# Antibody Fv designs against the transcription regulator Rrf2-like protein

Target, transcription regulator Rrf2-like protein: MVRTLKDAIILSEIKETPKTSEQIAESMRISKPHVTKSLSAMKKSGLVRGRGTYIITSKGRTHFDNTLRKIDGRP

Starting Fv, numbered sequentially along each chain: VH: QVHLVQSGAEVKKPGASVKVSCKASGYSFTLYGMHWVRQAPGQRLEWMGWIFEALGLIRYSQKFQDRVTITRDTSASTAYMELSSLRSEDTAVYYCALNDVDNGSFSLDIWGQGTMVTVSS VL: DIVMTQSPDSLAVSLGERATINCKSSQNLFNDLFGRNSLAWYQQKPGQPPKLLFYWASNRASGVPDRFSGSGSGTDFTLTISSLQAEDVAVYYCHQTLWLPFTFGGGTKVEIK

Predicted starting complex, target first:
């Protein structure tokens, strides 16, 4: 599940383009172990798939859109 | 360490526009959302809008929606707030401020020094 | 818009005594996405930008003295200065960050009695 703002940003990084944990960590300027831990948890929840290169799932895309809606207020 | 430096004070006539710049050192658009907040003399702080590029968000308070534009130039580490159709009640100090992604809140822990905009005829 | 109401508007407290500032929101500030109350406190001295004191209602920002504490949940929040110091004379604002636009309270001016 997405439980932090960083998790939402990680999903955003792969929303349109598959990426490695190295690519995500470099883009966000955070540790690779942090990214890998978040991706592993999201994979268990069905939000992402892949190994080495991570791809957002349709469930992950829906979850990301719901997260943004909550940030934007009560639509 | 992140520091925000804003452009200098402005004096404008009603109906004009003002564009305030906010230059960041050490700023990463991935790790921060940038907000614009104003404070009229003796009044409370008023949120105007924000840009959080990592999430694809640019949002404005409905009060300012028709008159405010927030942009950024990532290569210059600079954000801009432009307010058009100025009125005397737009006289205020305008702040840029950042929320920290690490604490997971949209609280504003880094502030620019403020830019006084005076609108008078 | 979420209305933030602070009380009192001003407060005079003797040095070393307790100052208590209240903030009420027109809506519950609990953010179910993050599991926290989306409420911040700021201190503002004349001619200066605000300084963050607390986020998530009770989480202390870096460099904030231990005499400051933030508490409360839902719609009712409190900022407490356990032993007022001369440098604590300022205006204090609460701020909700649950729903856009992120709104501020009207402020509480703290003075030495």
């Amino acid at each position: 599940m997405v439980r932090t703002l960083k998790d939402a940003i990680i999903l955003s990084e792969i929303k349109e383009t598959p990426k490695t944990s190295e690519q995500i960590a470099e883009s966000m300027r955070i540790s690779k172990p942090h990214v890998t831990k978040s991706l592993s948890a999201m994979k268990k929840s069905g939000l992402v798939r892949g190994r080495g290169t991570y791809i957002i799932t349709s469930k992950g895309r829906t979850h990301f859109d719901n997260t943004l809606r909550k940030i934007d207020g009560r639509p | 360490q992140v520091h925000l430096v804003q452009s200098g004070a402005e004096v404008k006539k009603p109906g004009a526009s003002v564009k305030v710049s906010c230059k960041a050192s050490g700023y990463s658009f991935t790790l921060y959302g940038m907000h614009w907040v104003r404070q009229a003399p003796g009044q409370r702080l008023e949120w105007m809008g924000w840009i959080f590029e990592a999430l694809g968000l640019i949002r404005y308070s409905q009060k300012f929606q028709d008159r405010v534009t927030i942009t950024r130039d990532t290569s210059a580490s600079t954000a801009y707030m432009e307010l058009s159709s100025l009125r005397s009640e737009d006289t205020a100090v305008y702040y840029c401020a950042l929320n920290d992604v690490d604490n997971g809140s949209f609280s504003l822990d880094i502030w620019g020094q403020g830019t006084m905009v005076t609108v008078s005829s | 818009d979420i209305v933030m109401t602070q009380s009192p508007d001003s407060l005079a407290v003797s040095l070393g005594e307790r100052a208590t500032i209240n903030c009420k929101s027109s809506q519950n500030l609990f953010n179910d996405l993050f599991g926290r109350n989306s409420l911040a406190w700021y201190q503002q001295k004349p001619g200066q930008p605000p300084k963050l004191l607390f986020y998530w209602a009770s989480n202390r920002a870096s460099g904030v003295p231990d005499r400051f504490s933030g508490s409360g949940s839902g719609t009712d929040f409190t900022l407490t200065i356990s032993s007022l110091q001369a440098e604590d004379v300022a205006v204090y604002y609460c701020h909700q960050t649950l729903w856009l636009p992120f709104t501020f309270g009207g402020g509480t001016k703290v003075e030495i009695k």

All structures and binding outcomes here are computed rather than measured, and may be mistaken.

## 1. Heavy 54 and light 98

The first candidate changed heavy A to I at position 54 and light L to E at position 98. Heavy A54, in CDR-H2, had rested on target I9 and hydrogen-bonded through its backbone to target S12. Light L98, in CDR-L3, had only grazed target K70.

The pair was predicted to bind worse than the starting design and was dropped. No reliable bound structure emerged. Isoleucine may have crowded the target helix, but the new charge could also have been responsible.

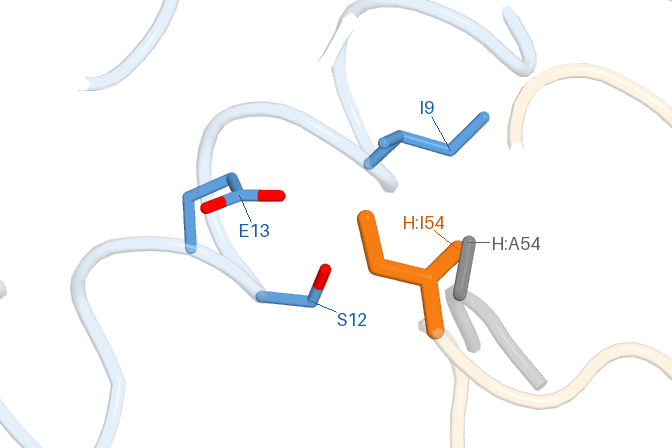
Heavy A to I at position 54 beside target I9, S12 and E13, with the old side chain gray, the new one orange and target residues blue. Each close-up shows one of several predicted models, with close polar atoms joined by dashes; only those that persist from model to model count as bonds in the text.

## 2. Heavy 106

This mutation was heavy F to V at position 106, in CDR-H3, where the ring had lain against target L5 and I71.

It was predicted to be harmless, without improving on the start, and was not kept. Valine barely reached target I71, while light N31 gained a hydrogen bond to the backbone of target K70. The aromatic ring seemed dispensable, though the new bond may have offset some lost packing.

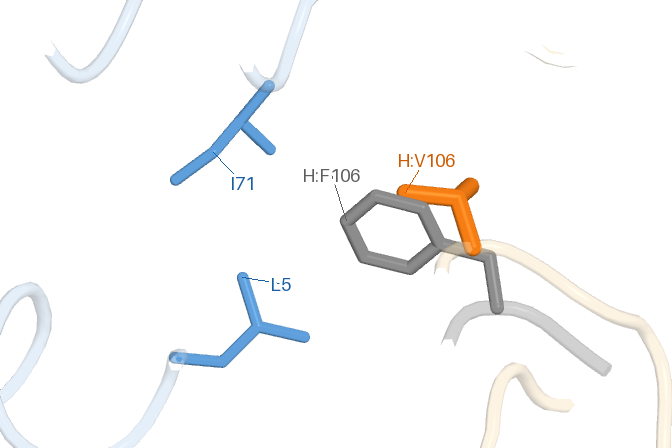
Heavy F to V at position 106, with target L5 and I71.

## 3. Light 32

Light D32, in CDR-L1, had formed a salt bridge with target K70. The candidate changed light D to S at position 32.

It scored level with the starting design, which stayed in place. Serine hydrogen-bonded to the same lysine, suggesting that a neutral polar partner could serve as well as a charged one.

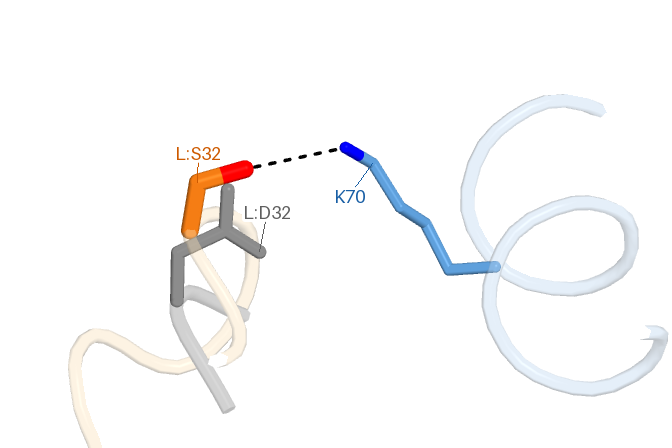
Light D to S at position 32, with target K70.

## 4. Heavy 30 and 54

Two heavy mutations came together: T to R at position 30 and A to V at position 54. Heavy T30, in CDR-H1, had no persistent target contact, whereas heavy A54 met target I9 and S12.

The combination was predicted to be tolerated but brought no gain, so it was set aside. Arginine formed a salt bridge with target E13 and a hydrogen bond to target S27. Valine preserved alanine's contacts, and light L100 newly engaged target I71. The added polar bonds may have been worth little in competition with water, or the mutations may have offset each other.

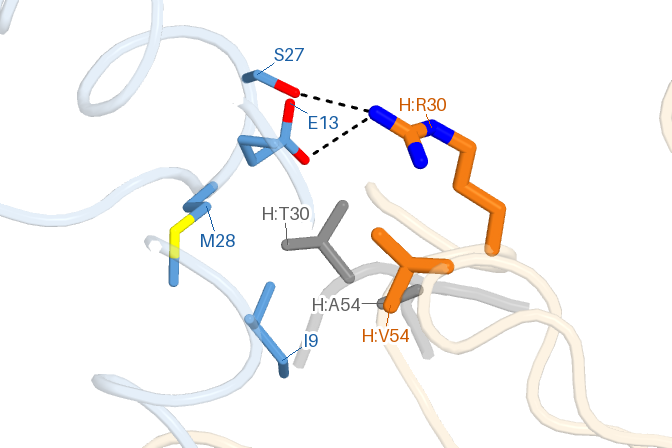
Heavy A to V at position 54 and T to R at position 30, with target I9, E13, S27 and M28.

## 5. Heavy 104

In CDR-H3, heavy G104 had only brushed target L5. The mutation was heavy G to N at position 104.

This candidate was predicted to bind better and became the best design so far. Asparagine lay against target T4 and hydrogen-bonded to the backbone of target R3 and L5, although heavy L55 lost contact with target L68. The amide probably anchored the target's N-terminal loop where it entered the helix, a place where backbone groups often lack partners.

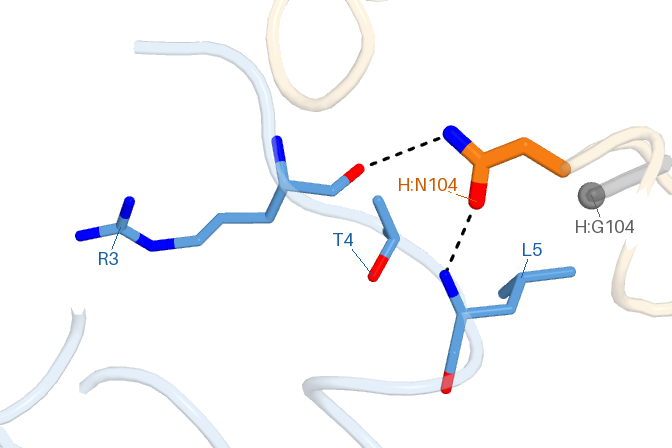
Heavy G to N at position 104, with target R3, T4 and L5.

## 6. Heavy 59 and light 34

The candidate paired heavy R to H at position 59 with light F to L at position 34. Heavy R59, in CDR-H2, had made a salt bridge with target D72 while sitting near the like-charged target R74. Light F34, in CDR-L1, had covered target R3, T4 and L5.

It scored far below the best design so far and was discarded. Its pose was too uncertain to interpret. Losing the salt bridge, the ring or both could have explained the fall.

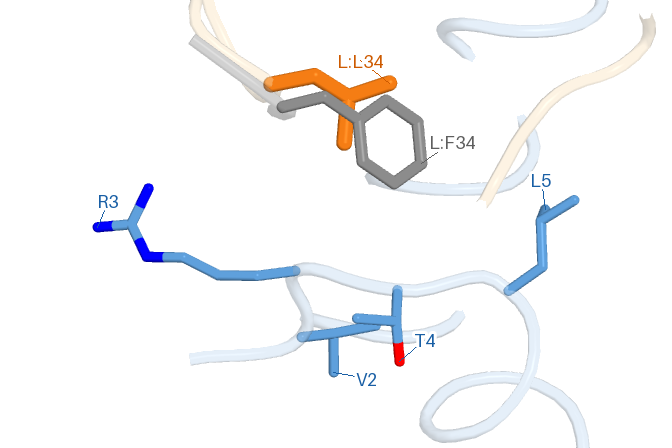
Light F to L at position 34, with target V2, R3, T4 and L5.

## 7. Light 34

Here the only mutation was light F to A at position 34, removing the ring that had lain across target R3, T4 and L5.

The change was predicted to be severely damaging and was rejected. Alanine kept just a faint contact with target R3, and new packing of heavy F52 on target L5 did not compensate. A broad, flat side chain appeared necessary to cover this stretch of the target.

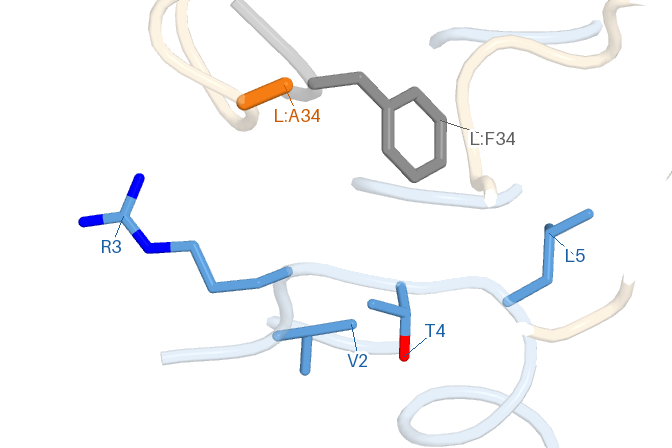
Light F to A at position 34, with target V2, R3, T4 and L5.

## 8. Heavy 104 and light 34

Heavy N to W at position 104 was combined with light F to L at position 34. Both original residues had engaged target R3 to L5, the asparagine mainly through backbone hydrogen bonds and the phenylalanine through packing.

Predicted binding was worse, and neither mutation was retained. Tryptophan spread over target V2 to L5, A8 and T67, and hydrogen-bonded to the backbone of target V2 and R3. Light L34, however, made no lasting contact, while heavy L57 lost target L68 and heavy V101 lost target I9. The missing phenylalanine was a plausible cause, although tryptophan's own effect was not isolated.

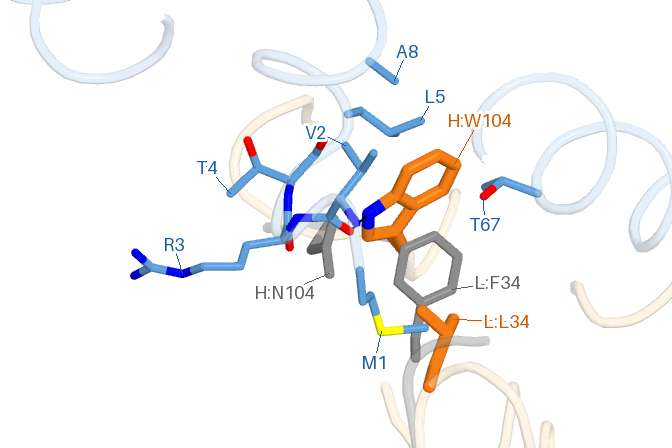
Heavy N to W at position 104 and light F to L at position 34, with the old binder overlaid on the new pose and target M1, V2, R3, T4, L5, A8 and T67 drawn.

## 9. Light 31 and 99

This candidate changed light N to H at position 31 and light W to R at position 99. Light N31, in CDR-L1, had no stable target contact, and light W99, in CDR-L3, had rested on target G73.

Together they were predicted to be advantageous, and both were carried forward. Histidine packed against target K70 and hydrogen-bonded to its backbone. Arginine kept the contact with target G73 and added a backbone hydrogen bond there, while light D32 lost its salt bridge to target K70. Satisfying backbone groups near the end of the target's last helix may have helped, but neither mutation could be credited alone.

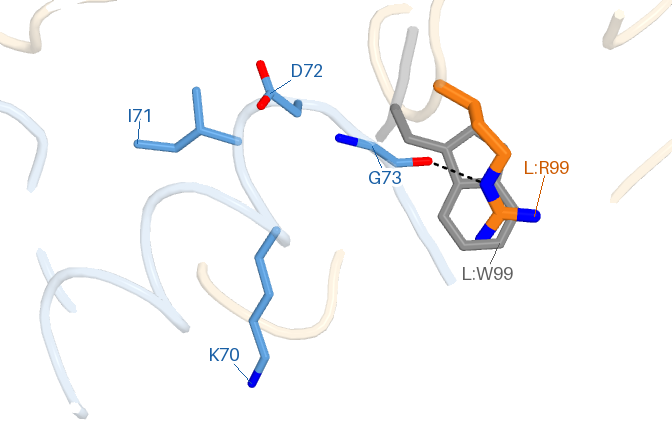
Light W to R at position 99, with target K70, I71, D72 and G73.

## 10. Heavy 55

Heavy L55, in CDR-H2, had sat among target A8, I9 and L68, spanning two helices. The mutation was heavy L to V at position 55.

It was predicted to be harmful, so leucine stayed. Valine touched the same residues, and light R99 lost its packing on target G73. The contacts offered little explanation, though the shorter, beta-branched side chain may have filled the hydrophobic space less well.

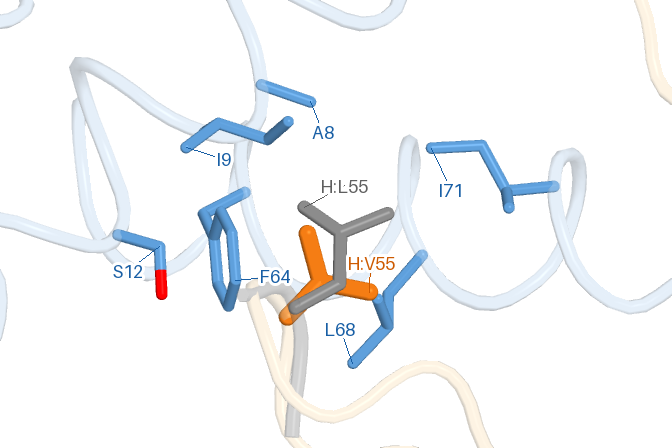
Heavy L to V at position 55, with target A8, I9, S12, F64, L68 and I71.

## 11. Heavy 55 and 57

The mutations, both in CDR-H2, were heavy L to I at position 55 and L to Y at position 57. The first leucine had contacted target A8, I9 and L68, and the second target L68.

This pair scored far below the best design so far and was abandoned. No dependable pose was obtained. Isoleucine shares valine's beta branch and may have fitted poorly, or tyrosine may have been too bulky beside it.

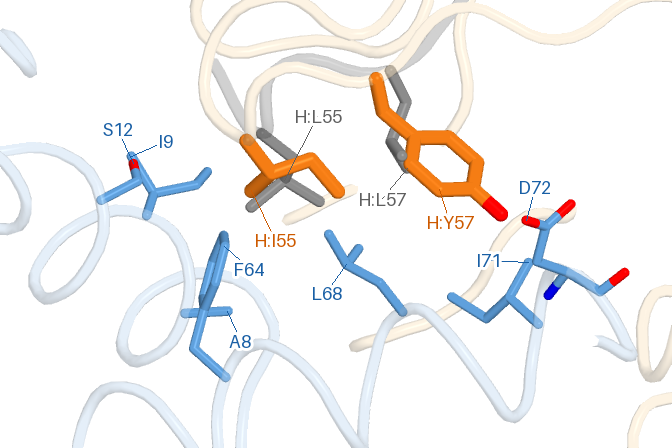
Heavy L to I at position 55 and L to Y at position 57, with target A8, I9, S12, F64, L68, I71 and D72.

## 12. Heavy 106

Heavy F106 still lay against target L5 and I71 when this candidate changed heavy F to L at position 106.

The result scored above the best design so far and replaced it. Leucine held both contacts, although light R99 lost its hydrogen bond to target G73. It may have offered the reach that valine lacked with an easier fit than the rigid ring.

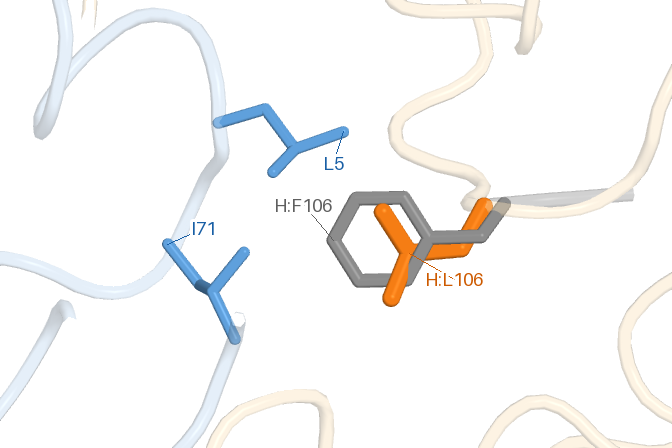
Heavy F to L at position 106, with target L5 and I71.

## 13. Heavy 57 and light 100

Heavy L to I at position 57 accompanied light L to S at position 100. Heavy L57 had touched target L68 and D72, and light L100, in CDR-L3, had leaned on target D72.

The pair was predicted to be helpful, and both mutations were adopted. Isoleucine retained leucine's contacts. Serine hydrogen-bonded to the backbone of target D72, and its own backbone bonded to that of target G73. Heavy W50 gained a hydrogen bond to target D72, light D32 recovered its salt bridge with target K70, and light R99 left target G73. A small polar residue plausibly suited this polar turn, though the two mutations were not tested separately.

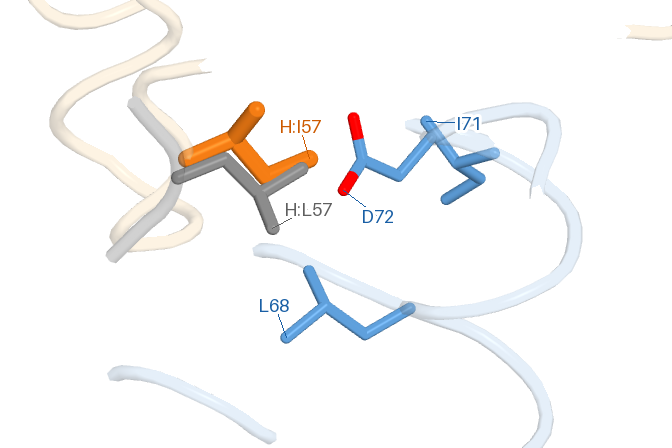
Heavy L to I at position 57, with target L68, I71 and D72.

## 14. Heavy 105 and light 31

The candidate changed heavy S to A at position 105 and returned light H to N at position 31. Heavy S105, in CDR-H3, had skimmed target L5. Light H31 had packed on target K70 and bonded to its backbone.

It was predicted to bind worse and was not pursued. Alanine remained as marginal a contact as serine. Asparagine kept the hydrogen bond but lost the packing, and heavy L55, I57 and R59 lost packing around target I71 and D72. The histidine ring may therefore have mattered, although serine could also have supported its own loop.

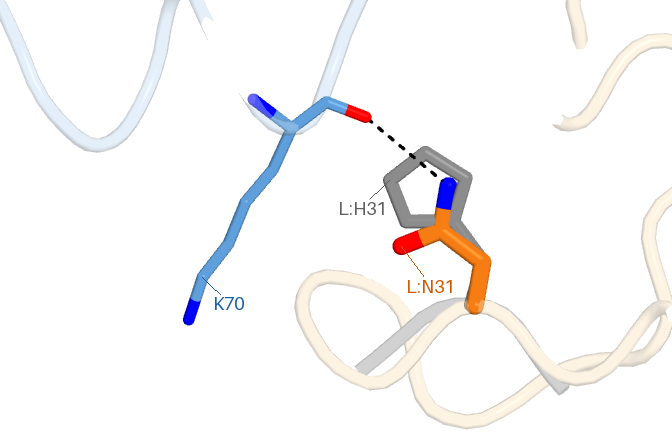
Light H to N at position 31, with target K70.

## 15. Heavy 31 and 59

These mutations were heavy L to W at position 31 and R to D at position 59. Heavy L31, in CDR-H1, had touched target M28. Heavy R59 had packed against target D72 and R74, forming a salt bridge with the aspartate.

The candidate scored below the best design so far, which was kept. Tryptophan extended across target I9, E13, S27 and M28. Aspartate formed a salt bridge with target R74 but sat close to target D72. Repulsion there may have outweighed the gains, though the larger ring could have carried its own cost.

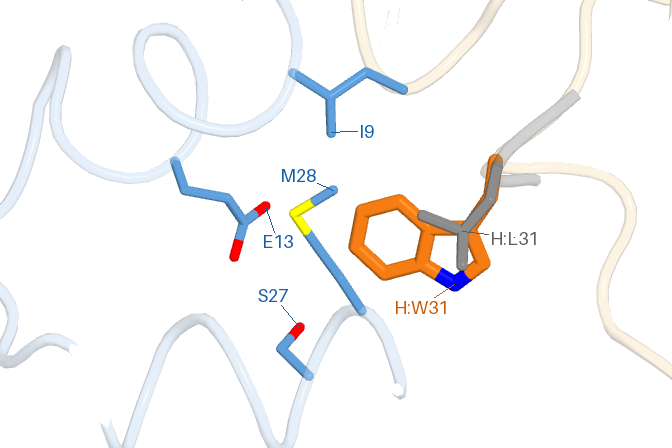
Heavy L to W at position 31, with target I9, E13, S27 and M28.

## 16. Heavy 55 and light 99

Heavy L to E at position 55 was tested with light R to Q at position 99. Heavy L55 had nestled among target A8, I9, L68 and I71, while light R99 had touched target P75.

The combination was predicted to be very harmful and was discarded. The complex could not be modelled with confidence. Placing a carboxylate among nonpolar side chains was the likelier cause, but the light mutation could not be excluded.

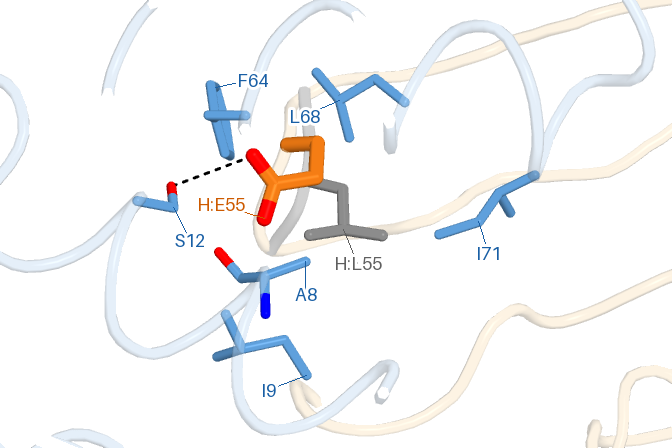
Heavy L to E at position 55, with target A8, I9, S12, F64, L68 and I71.

## 17. Heavy 57 and light 100

This candidate combined heavy I to P at position 57 with light S to Y at position 100. Heavy I57 had contacted target L68 and D72, and light S100 had hydrogen-bonded to the backbone of target D72 and G73.

Predicted binding was far worse, so both were rejected. Proline reached only target L68. Tyrosine lay along target D72, G73 and R74 and still made hydrogen bonds, but heavy W50 lost its bond to target D72, and heavy L55 and R59 lost some packing. Proline may have distorted CDR-H2, or tyrosine may have crowded the turn.

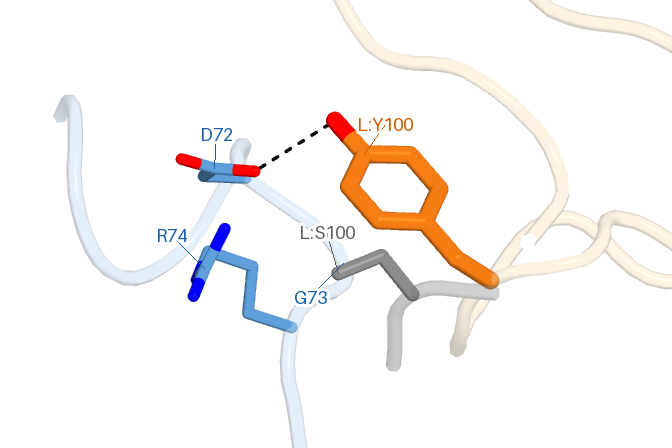
Light S to Y at position 100, with target D72, G73 and R74.

## 18. Light 98

Light L98 had made only glancing contact with target K70 and G73. The mutation was light L to N at position 98.

It was predicted to be harmless but no better, and leucine was retained. Asparagine just brushed target G73, consistent with a peripheral position that contributed little.

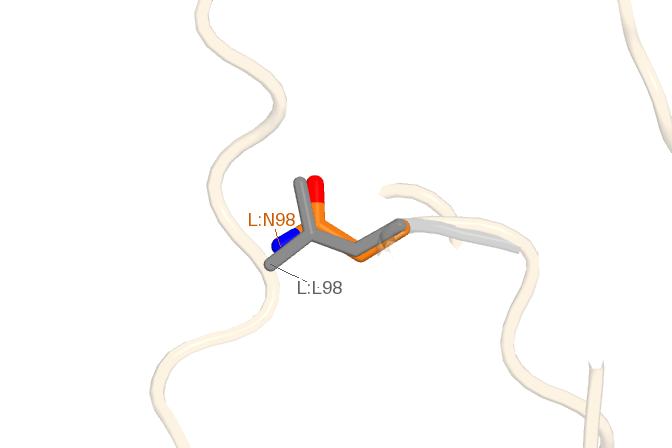
Light L to N at position 98, with no target residue near enough to be drawn.

## The best design and what the predictions favor

The best design overall came from candidate 13. It carried heavy I57, N104 and L106 with light H31, R99 and S100. It was predicted to bind far better than the start, with a confidently modelled interface.

Final sequence: VH: QVHLVQSGAEVKKPGASVKVSCKASGYSFTLYGMHWVRQAPGQRLEWMGWIFEALGIIRYSQKFQDRVTITRDTSASTAYMELSSLRSEDTAVYYCALNDVDNNSLSLDIWGQGTMVTVSS VL: DIVMTQSPDSLAVSLGERATINCKSSQNLFHDLFGRNSLAWYQQKPGQPPKLLFYWASNRASGVPDRFSGSGSGTDFTLTISSLQAEDVAVYYCHQTLRSPFTFGGGTKVEIK

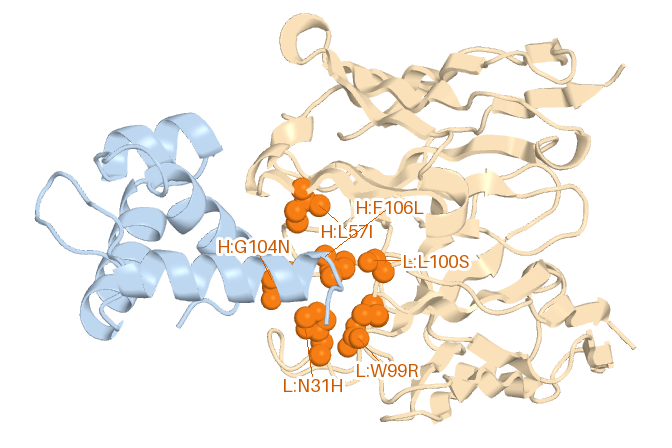
The whole final complex, with the target pale blue, the binder pale orange and side chains that differ from the start shown as orange spheres.

The predictions favored well-fitted hydrophobic side chains on the helical patch formed by target L5, A8, I9, L68 and I71. Leucine did best at heavy 55 and heavy 106, and light 34 appeared to need its phenylalanine over target L5. Heavy W50, F52, A54, I57 and V101 completed this surface.

At the patch's ends, they favored polar groups that met the target backbone. Heavy N104 did so near target T4 and L5, and was supported by a single mutation. Light H31 and S100 did so at target K70, D72 and G73, but were supported only as members of pairs. Heavy R59 seemed worth keeping opposite target D72, whereas the charge of light D32 was replaceable. The salt bridge from heavy D102 to target K6 went untested.

The predictions argued against shrinking light 34 or shortening heavy 55. With less certainty, they also disfavored charge at heavy 55, an acid at heavy 59, and proline or tyrosine at heavy 57. Larger residues at heavy 31, heavy 104 and light 100 touched more of the target, yet each appeared in a pair that scored lower, so extra contact alone was a poor guide.